# A nanobody against barrier-to-autointegration factor B-like from Haliotis

The surface this binder covers is formed mainly by two helical stretches of barrier-to-autointegration factor B-like from Haliotis, together with neighbouring loop residues. It mixes hydrophobic side chains with polar groups and exposed backbone. The target sequence may represent one domain of the protein, and the binder is a 119-residue nanobody (VHH).

Target sequence: MAGQREPNDPTTSQKHENFGTNSMKGKLVTALPGIGDTYGANLKKNGYEMASQVLGQFLVLKTNEEDFALWLYKTAKVDEHNAKKCYKALKEWYDRFG

Starting nanobody: QVQLVESGGGLVQAGGSLRLSCAASGSISSIDVMGWYRQAPGKQRELVAAILRDGTTQYADSVKGRFTISRDNAKNTVYLQMNSLKPGDTAVYYCNLIRVRRGSLDDYWGQGTQVTVSS

Nothing here rests on binding measurements; every structure and every effect is a prediction. Numbering is sequential along each chain and follows no antibody scheme.

At the outset, the binder's CDR2 lies along the target helix carrying Ser52, Gln53, Gly56 and Gln57. Binder Val33, in CDR1, rests on target Leu59, while CDR3 reaches target Lys62 and the segment from Tyr94 to Gly98. Each design is built on, and compared with, the best one so far, called the reference. Replacements are always in the binder.

## Leu52→Met/Asn96→Gly/Arg101→Ala

In CDR2, Leu52 packs against target Ser52 and Gly56. In CDR3, Asn96 hydrogen-bonds to target Lys62, and Arg101 grazes target Tyr94 and Gly98. This variant is predicted to show weaker binding than the reference. It has no reliable bound pose, so its contacts are unknown. Glycine cannot make the side-chain bond and may loosen CDR3, but any of the three replacements could be responsible.

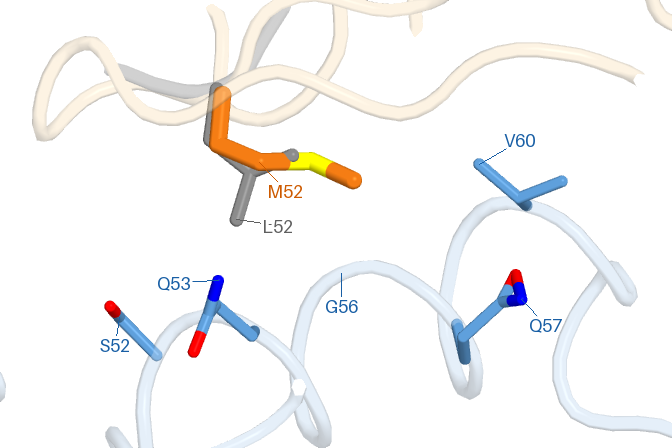
Leu52→Met near target Ser52, Gly56 and Gln57, with the variant laid onto the earlier pose; in the close-ups the old side chain is gray, the new one orange and the target's residues blue. These views use one predicted model apiece and draw its polar contacts as dashes; the discussion ignores those that don't recur across predictions.

## Gly103→Phe/Leu105→Tyr/Asp107→Thr

In CDR3, Gly103 brushes target Tyr94 and Asp95, Leu105 packs on that tyrosine and bonds to it through its backbone, and Asp107 forms a salt bridge with target Lys62. As modelled, this variant binds less strongly than the reference. Again no dependable pose emerges. Threonine forfeits the charge pair, and two added rings may crowd the loop.

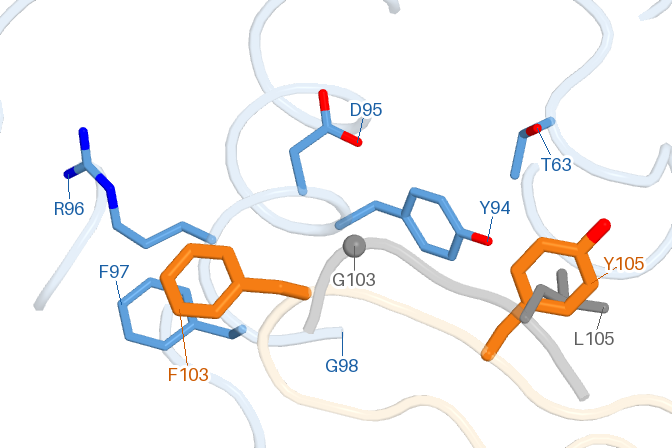
Leu105→Tyr and Gly103→Phe near target Tyr94 and Asp95, with the variant laid onto the earlier pose.

## Thr57→Pro/Gln58→Ile

In CDR2, Thr57 has no lasting target contact, while Gln58 bonds to the backbone of target Gln53 and lies against target Gln57. The pair of replacements is expected to improve binding, and the design becomes the reference.

Ile58 packs on target Gly56, and Pro57 lightly touches target Gln53. Binder Leu105 gains contact with target Lys62, although binder Asp54 and Arg102 lose their bonds to target Ser52 and Gly98, respectively. A glycine leaves a helix face open to a hydrophobic side chain, and proline may stiffen CDR2; either could supply the gain.

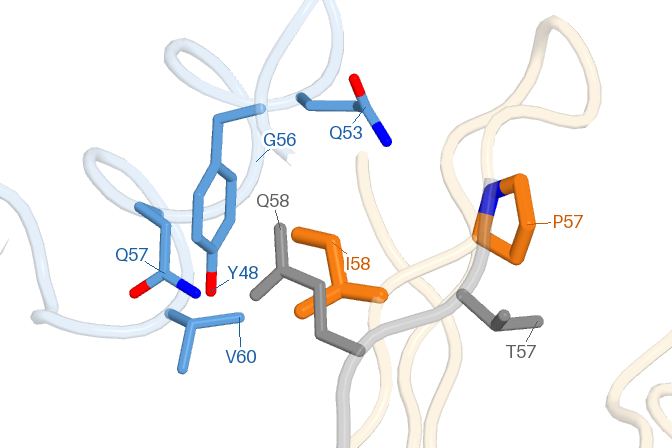
Gln58→Ile and Thr57→Pro beside target Gln53, Gly56 and Gln57.

## Leu52→Gln/Val100→Trp/Arg102→Leu

Leu52 rests on target Ser52 and Gly56, Val100 in CDR3 packs on target Tyr94, and Arg102 skims target Asp95. This design is predicted to bind far more weakly than the reference. With no trustworthy pose, one can only suggest that tryptophan is too large for the valine's place, or that glutamine is a poor substitute for leucine's nonpolar surface.

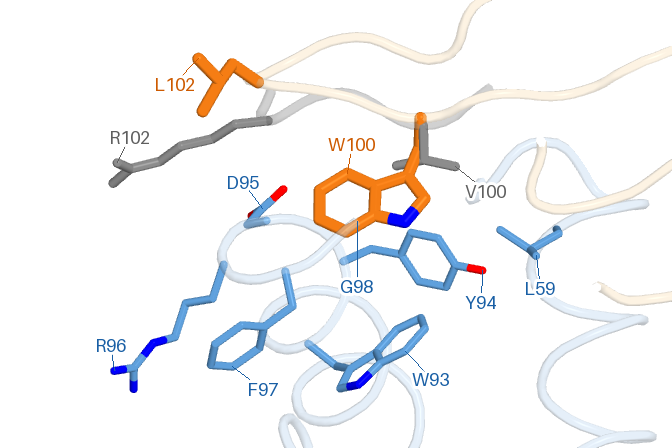
Val100→Trp and Arg102→Leu near target Leu59, Tyr94 and Asp95, with the variant laid onto the earlier pose.

## Thr56→Ser

Thr56, in CDR2, packs against target Gln53. The serine variant is computed to bind more strongly than the reference and takes its place.

Ser56 keeps that contact and adds a hydrogen bond to target Ser52, to which binder Asp54 also bonds again. Binder Ile58 and Ile98 gain packing on target Gln53 and Leu59, respectively, while binder Asn96 loses its bond to target Lys62. Removing a methyl group probably lets the hydroxyl and its neighbours settle more comfortably against the helix.

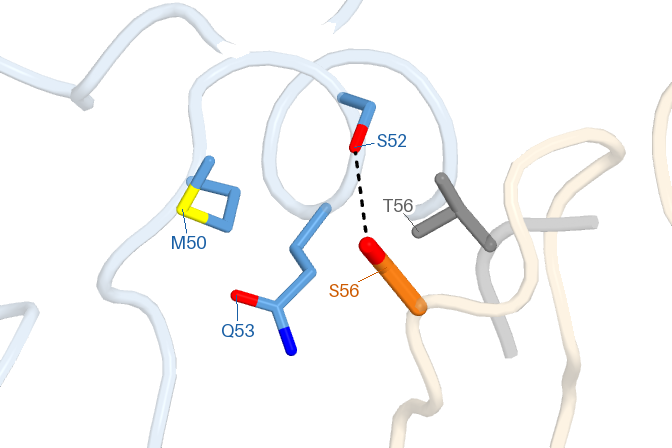
Thr56→Ser beside target Met50, Ser52 and Gln53.

## Val100→Thr

Val100 sits against target Leu59 and Tyr94. Val100→Thr is expected to weaken binding. Threonine keeps both contacts and also packs on target Gly98 and bonds to its backbone, while binder Ile98 loses touch with target Leu59. Because valine and threonine are nearly the same shape, polarity is the likely cause: the new bond may not repay the cost of stripping water from a hydroxyl in hydrophobic surroundings.

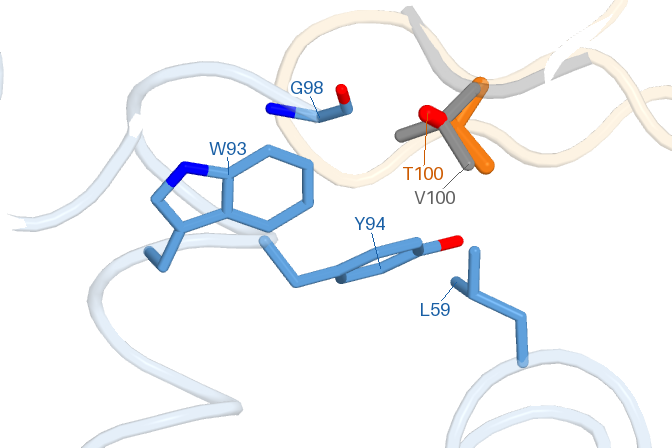
Val100→Thr among target Leu59, Trp93, Tyr94 and Gly98.

## Arg99→Ala/Ser104→Ile

In CDR3, Arg99 makes no persistent target contact, and Ser104 only grazes target Tyr94. The variant is predicted to bind on par with the reference, which is retained. The new side chains are just as detached, although the backbone of binder Gly103 gains a bond to target Tyr94. Both positions appear peripheral to the interface.

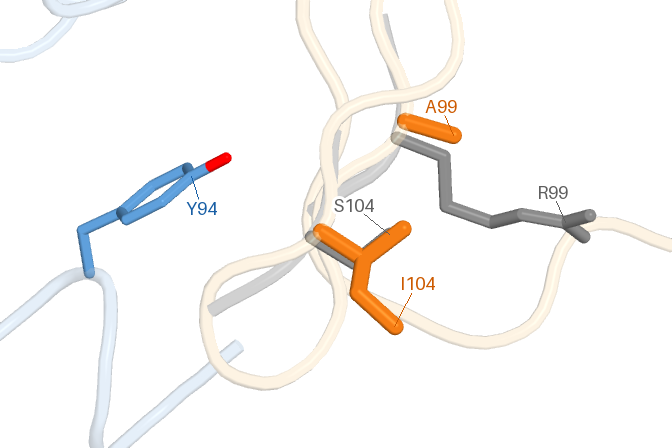
Ser104→Ile and Arg99→Ala, shown with target Tyr94.

## Leu52→Trp/Ile58→Val

Leu52 contacts target Ser52 and Gly56, and Ile58 now lies across target Tyr48, Gln53 and Gly56. In the prediction, this variant binds much less strongly than the reference.

Trp52 spreads over target Ser52, Leu55, Leu59 and Trp93, and Val58 keeps target Tyr48 and Gln53, but neither packs on target Gly56. Wider contact need not mean a better fit: the indole may prop CDR2 away from the helix, while the shorter valine may leave a gap.

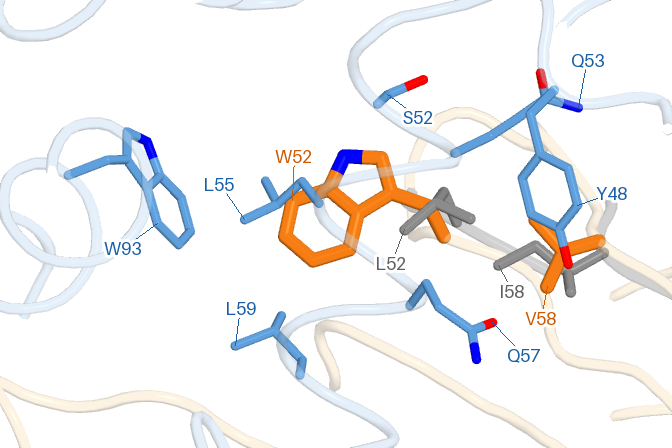
Leu52→Trp and Ile58→Val with target Tyr48, Ser52, Leu55, Leu59 and Trp93.

## Asp32→Asn/Arg53→Ser/Ser104→Ile

Asp32, in CDR1, brushes target Leu59; Arg53, in CDR2, has no stable contact; and Ser104 skims target Tyr94. Together these replacements are expected to improve binding, and all three pass into the new reference.

None of the new side chains engages the target appreciably. Binder Ile58 gains packing on target Gln57, and binder Gly103 a backbone bond to target Tyr94, while binder Leu52, Ser56 and Ile98 lose packing on target Gly56, Gln53 and Leu59, respectively. The contacts do not explain the gain. Since Ser104→Ile made no evident difference alongside Arg99→Ala, removing the two charges may matter more.

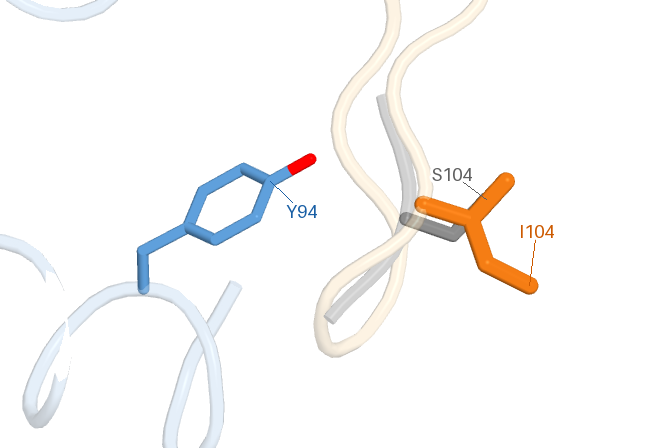
Ser104→Ile beside target Tyr94.

## Ala50→Tyr/Ile58→Asp

Ala50, in CDR2, just reaches target Val60, and Ile58 packs on target Tyr48, Gln53 and Gln57. This design is predicted to show weaker binding than the reference.

Tyr50 covers target Gly56 and Val60 and bonds to target Gln57, while Asp58 bonds to target Tyr48 and Gln57. However, the backbone of binder Pro57 loses a bond to target Gln53, and binder framework residue Lys64 loses one to the backbone of target Asn46. Partly burying a carboxylate is probably costly, and the added ring may shift the loop.

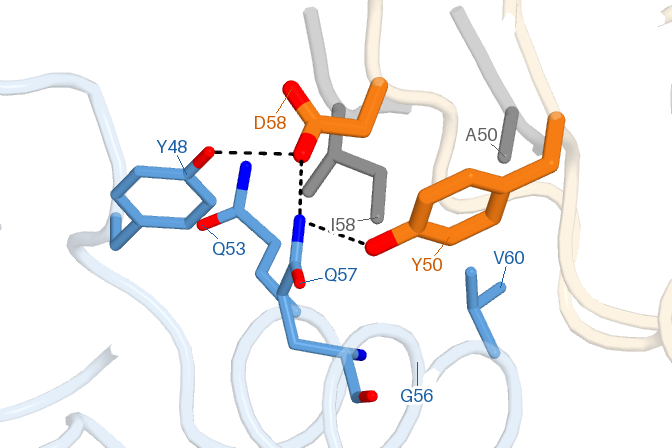
Ile58→Asp and Ala50→Tyr with target Tyr48, Gly56, Gln57 and Val60.

## Val100→Leu/Arg102→Phe

Val100 nestles among target Leu59, Tyr94 and Gly98, and Arg102 bonds backbone to backbone with that glycine. The variant is computed to bind less strongly than the reference.

Phe102 preserves the backbone bond, but Leu100 trades target Leu59 for Trp93, and binder Leu105 loses its backbone bond to target Tyr94. Hydrophobicity alone seems insufficient at position 100, where a longer side chain may displace the loop, though phenylalanine could share the blame.

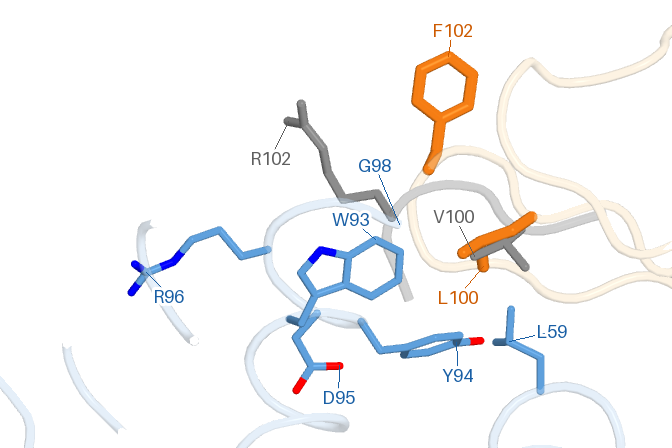
Val100→Leu and Arg102→Phe with target Leu59, Trp93, Tyr94 and Gly98.

## Val100→Asn/Arg102→Lys/Gly103→Gln

Val100 packs on target Leu59, Tyr94 and Gly98, while the backbones of Arg102 and Gly103 bond to target Gly98 and Tyr94, respectively. These replacements are expected to weaken binding greatly.

Asn100 bonds to target Tyr94 but leaves target Leu59, and Lys102 loses steady contact. Gln103 packs on target Tyr94 and Asp95, yet the backbone-to-backbone bond at this position disappears, as does the bond from binder Leu105 to the tyrosine. A polar group at 100 and a side chain at 103 plausibly combine to unseat CDR3.

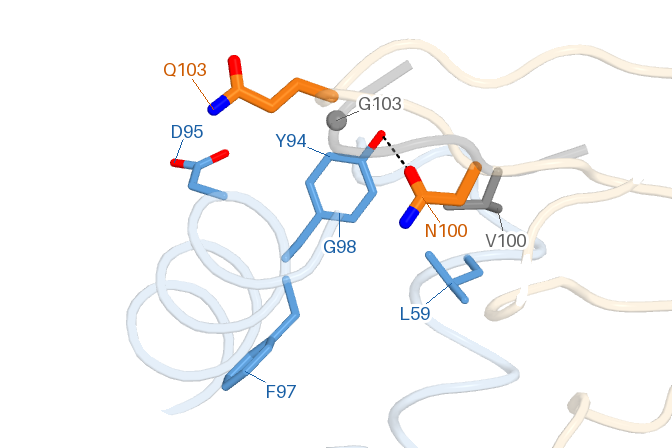
Val100→Asn and Gly103→Gln with target Leu59, Tyr94, Asp95 and Gly98.

## Ser56→Thr/Gly103→Asn

Ser56 touches and hydrogen-bonds to target Ser52, and Gly103 bonds through its backbone to target Tyr94. The variant is predicted to bind more weakly than the reference.

Thr56 keeps its bond, and Asn103 makes bonds to target Tyr94, Asp95 and Gly98. Binder Leu52 shifts from target Ser52 to Gly56, however, binder Asp54 lets go of that serine, and binder Val100 leaves target Leu59. Threonine has already fared worse than serine at 56, so asparagine's own effect is uncertain.

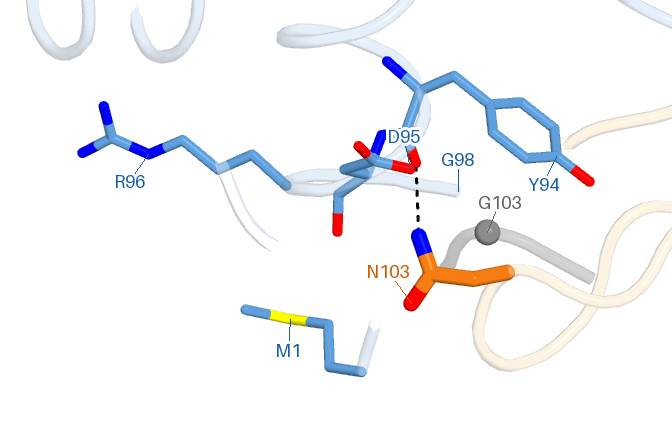
Gly103→Asn beside target Tyr94, Asp95 and Gly98.

## Leu52→Gln/Ile58→Met

Leu52 lies against target Ser52, and Ile58 against target Tyr48, Gln53 and Gln57. Modelled binding is far weaker for this variant than for the reference.

Gln52 bonds to the backbone of target Ser52 and touches target Gly56, while Met58 moves to target Gly56 and Val60. Binder Asp54, Pro57 and Lys64 all lose their hydrogen bonds to the target. Exchanging two branched hydrophobic side chains for more flexible ones seems to let this whole edge of the binder slip.

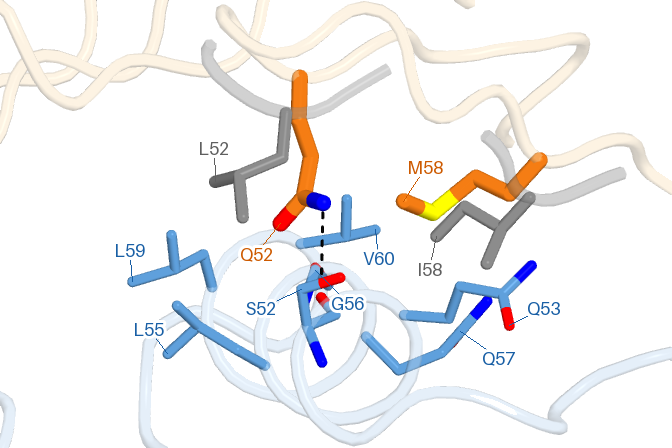
Ile58→Met and Leu52→Gln along target Ser52, Gln53, Gly56 and Val60.

## Asp54→Ala/Tyr59→Trp

In CDR2, Asp54 hydrogen-bonds to target Ser52, and Tyr59 grazes target Tyr48. The two replacements are expected to weaken binding.

Ala54 and Trp59 make only glancing contact with the same partners. Binder Ser56 also loses its bond to target Ser52, despite new packing on target Gln53, and binder Leu52 reaches target Leu55. The likeliest cause is the loss of both hydrogen bonds to the serine, which suggests that Asp54 helps position Ser56.

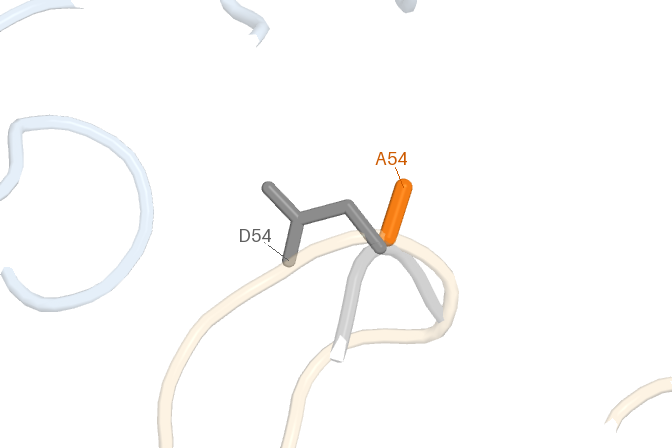
Asp54→Ala, with the old binder laid onto the new pose and no target residue near enough to be drawn.

## Leu52→Ser/Arg101→Gln/Gly103→Leu

Leu52 packs on target Ser52, Arg101 brushes target Gly98, and Gly103 makes backbone bonds to target Tyr94. This design is predicted to show much weaker binding than the reference.

Ser52 of the binder scarcely reaches the target, and Gln101 has no lasting contact. Leu103 packs on target Tyr94 and Asp95 but lacks the backbone-to-backbone bond, and binder Leu105 loses its bond to the tyrosine. The design probably suffers both from a gap under CDR2 and from crowding in CDR3.

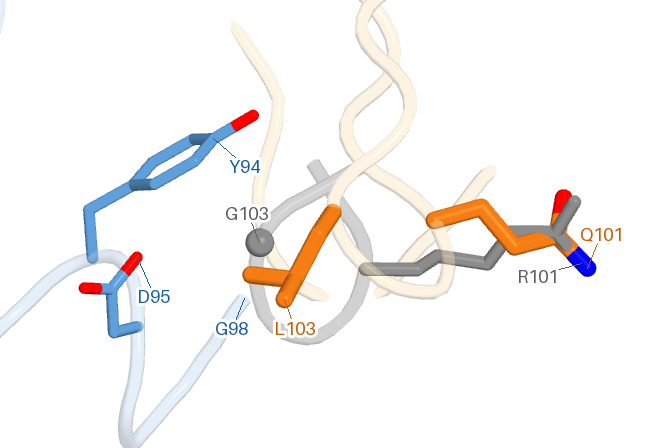
Gly103→Leu and Arg101→Gln with target Tyr94, Asp95 and Gly98.

## Asp54→Gly/Ser56→Leu/Ile58→Val

Asp54 and Ser56 both bond to target Ser52, and Ile58 covers target Tyr48, Gln53 and Gln57. As modelled, the variant binds less strongly than the reference.

Gly54 has no steady contact, Leu56 packs on target Met50 and Gln53, and Val58 no longer reaches target Gln57. Binder Leu52 moves from target Ser52 to Leu55. The added nonpolar contact apparently cannot make up for abandoning the serine and shortening the side chain at 58.

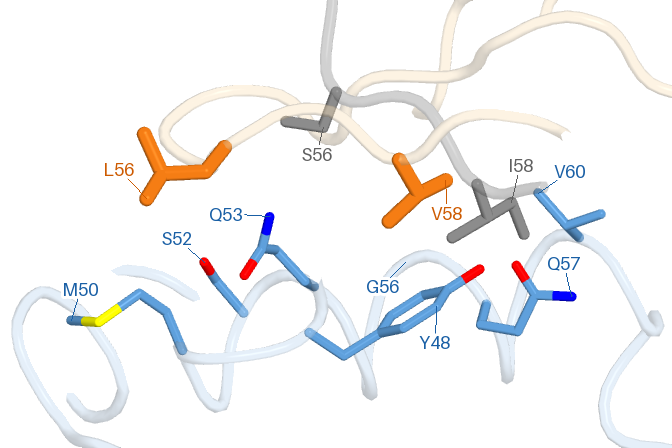
Ile58→Val and Ser56→Leu with target Tyr48, Met50, Ser52 and Gln53.

## Val33→Ile/Gly103→Leu/Leu105→Pro

Val33 packs on target Leu59. Gly103 and Leu105 bond through their backbones to target Tyr94, and Leu105 also rests on target Lys62. This combination is expected to weaken binding greatly.

Ile33 adds contact with target Gly56, but Leu103 only skims target Tyr94, and Pro105 packs on the tyrosine without bonding to it and leaves the lysine. Proline has no amide hydrogen to donate and restricts the backbone, so it and Leu103 probably reshape the loop. A new backbone bond from binder Arg101 to the tyrosine evidently does not compensate.

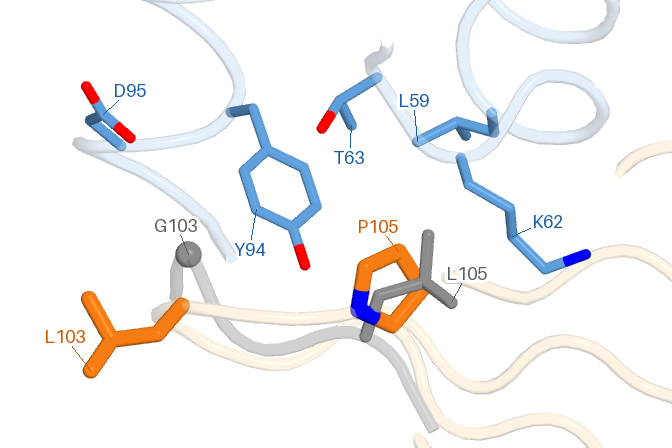
Leu105→Pro and Gly103→Leu with target Lys62, Tyr94 and Asp95.

## Ile104→Glu

Ile104 makes only marginal contact with target Tyr94. The glutamate variant is predicted to bind about as strongly as the reference, which stands. Glu104 bonds to the tyrosine through its backbone. That a charged side chain can stand in for a hydrophobic one suggests that this position largely faces solvent.

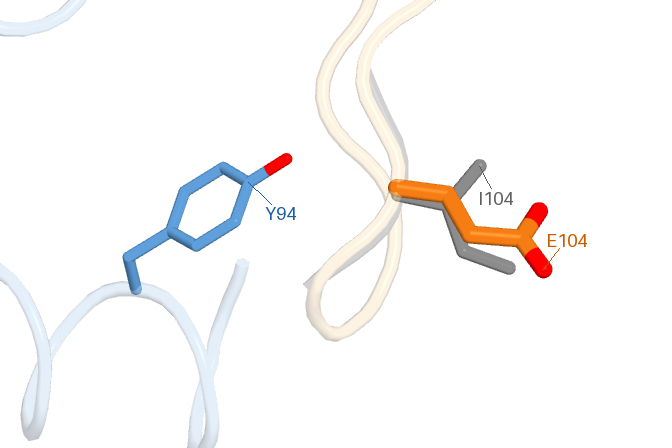
Ile104→Glu beside target Tyr94.

## The resulting design

The best design overall carries Asp32→Asn/Arg53→Ser/Thr56→Ser/Thr57→Pro/Gln58→Ile/Ser104→Ile. It is predicted to bind far more strongly than the starting nanobody, and its interface is modelled with confidence.

Final nanobody: QVQLVESGGGLVQAGGSLRLSCAASGSISSINVMGWYRQAPGKQRELVAAILSDGSPIYADSVKGRFTISRDNAKNTVYLQMNSLKPGDTAVYYCNLIRVRRGILDDYWGQGTQVTVSS

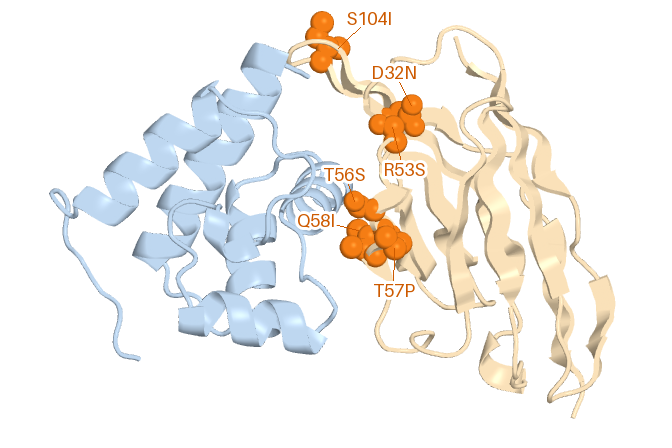
The whole final complex, with the target pale blue, the binder pale orange and the side chains that differ from the start as orange spheres.

## What this target wants from a binder

Around target Ser52, the predictions favor small polar partners: serine at binder position 56, preferred to threonine in a direct comparison, and aspartate at 54. Beside them they favor leucine at binder position 52, and isoleucine at 58 lying across target Tyr48, Gln53 and Gln57, preceded by Pro57. Every design that exchanges Leu52 or Ile58 fares worse, although always with other replacements present.

Among target Leu59, Tyr94 and Gly98, the predictions favor a compact hydrophobic valine at binder position 100, where even threonine is unfavorable. Glycine at binder position 103 and leucine at 105 appear to let the CDR3 backbone bond to target Tyr94, while the backbone of binder Arg102 meets target Gly98. Binder Val33 and Ile98 on target Leu59 and Val60, the bond from binder Lys64 to target Asn46, and the salt bridge from binder Asp107 to target Lys62 complete the modelled interface, though none is tested alone.

Binder position 104 tolerates varied side chains, and 99 appears permissive too. The predictions argue against polar or bulky groups in the hydrophobic positions, side chains at 103, and proline at 105. Across this surface, they favor a close fit of small side chains and backbone over extra hydrogen bonds or broader contact that disturbs the loops.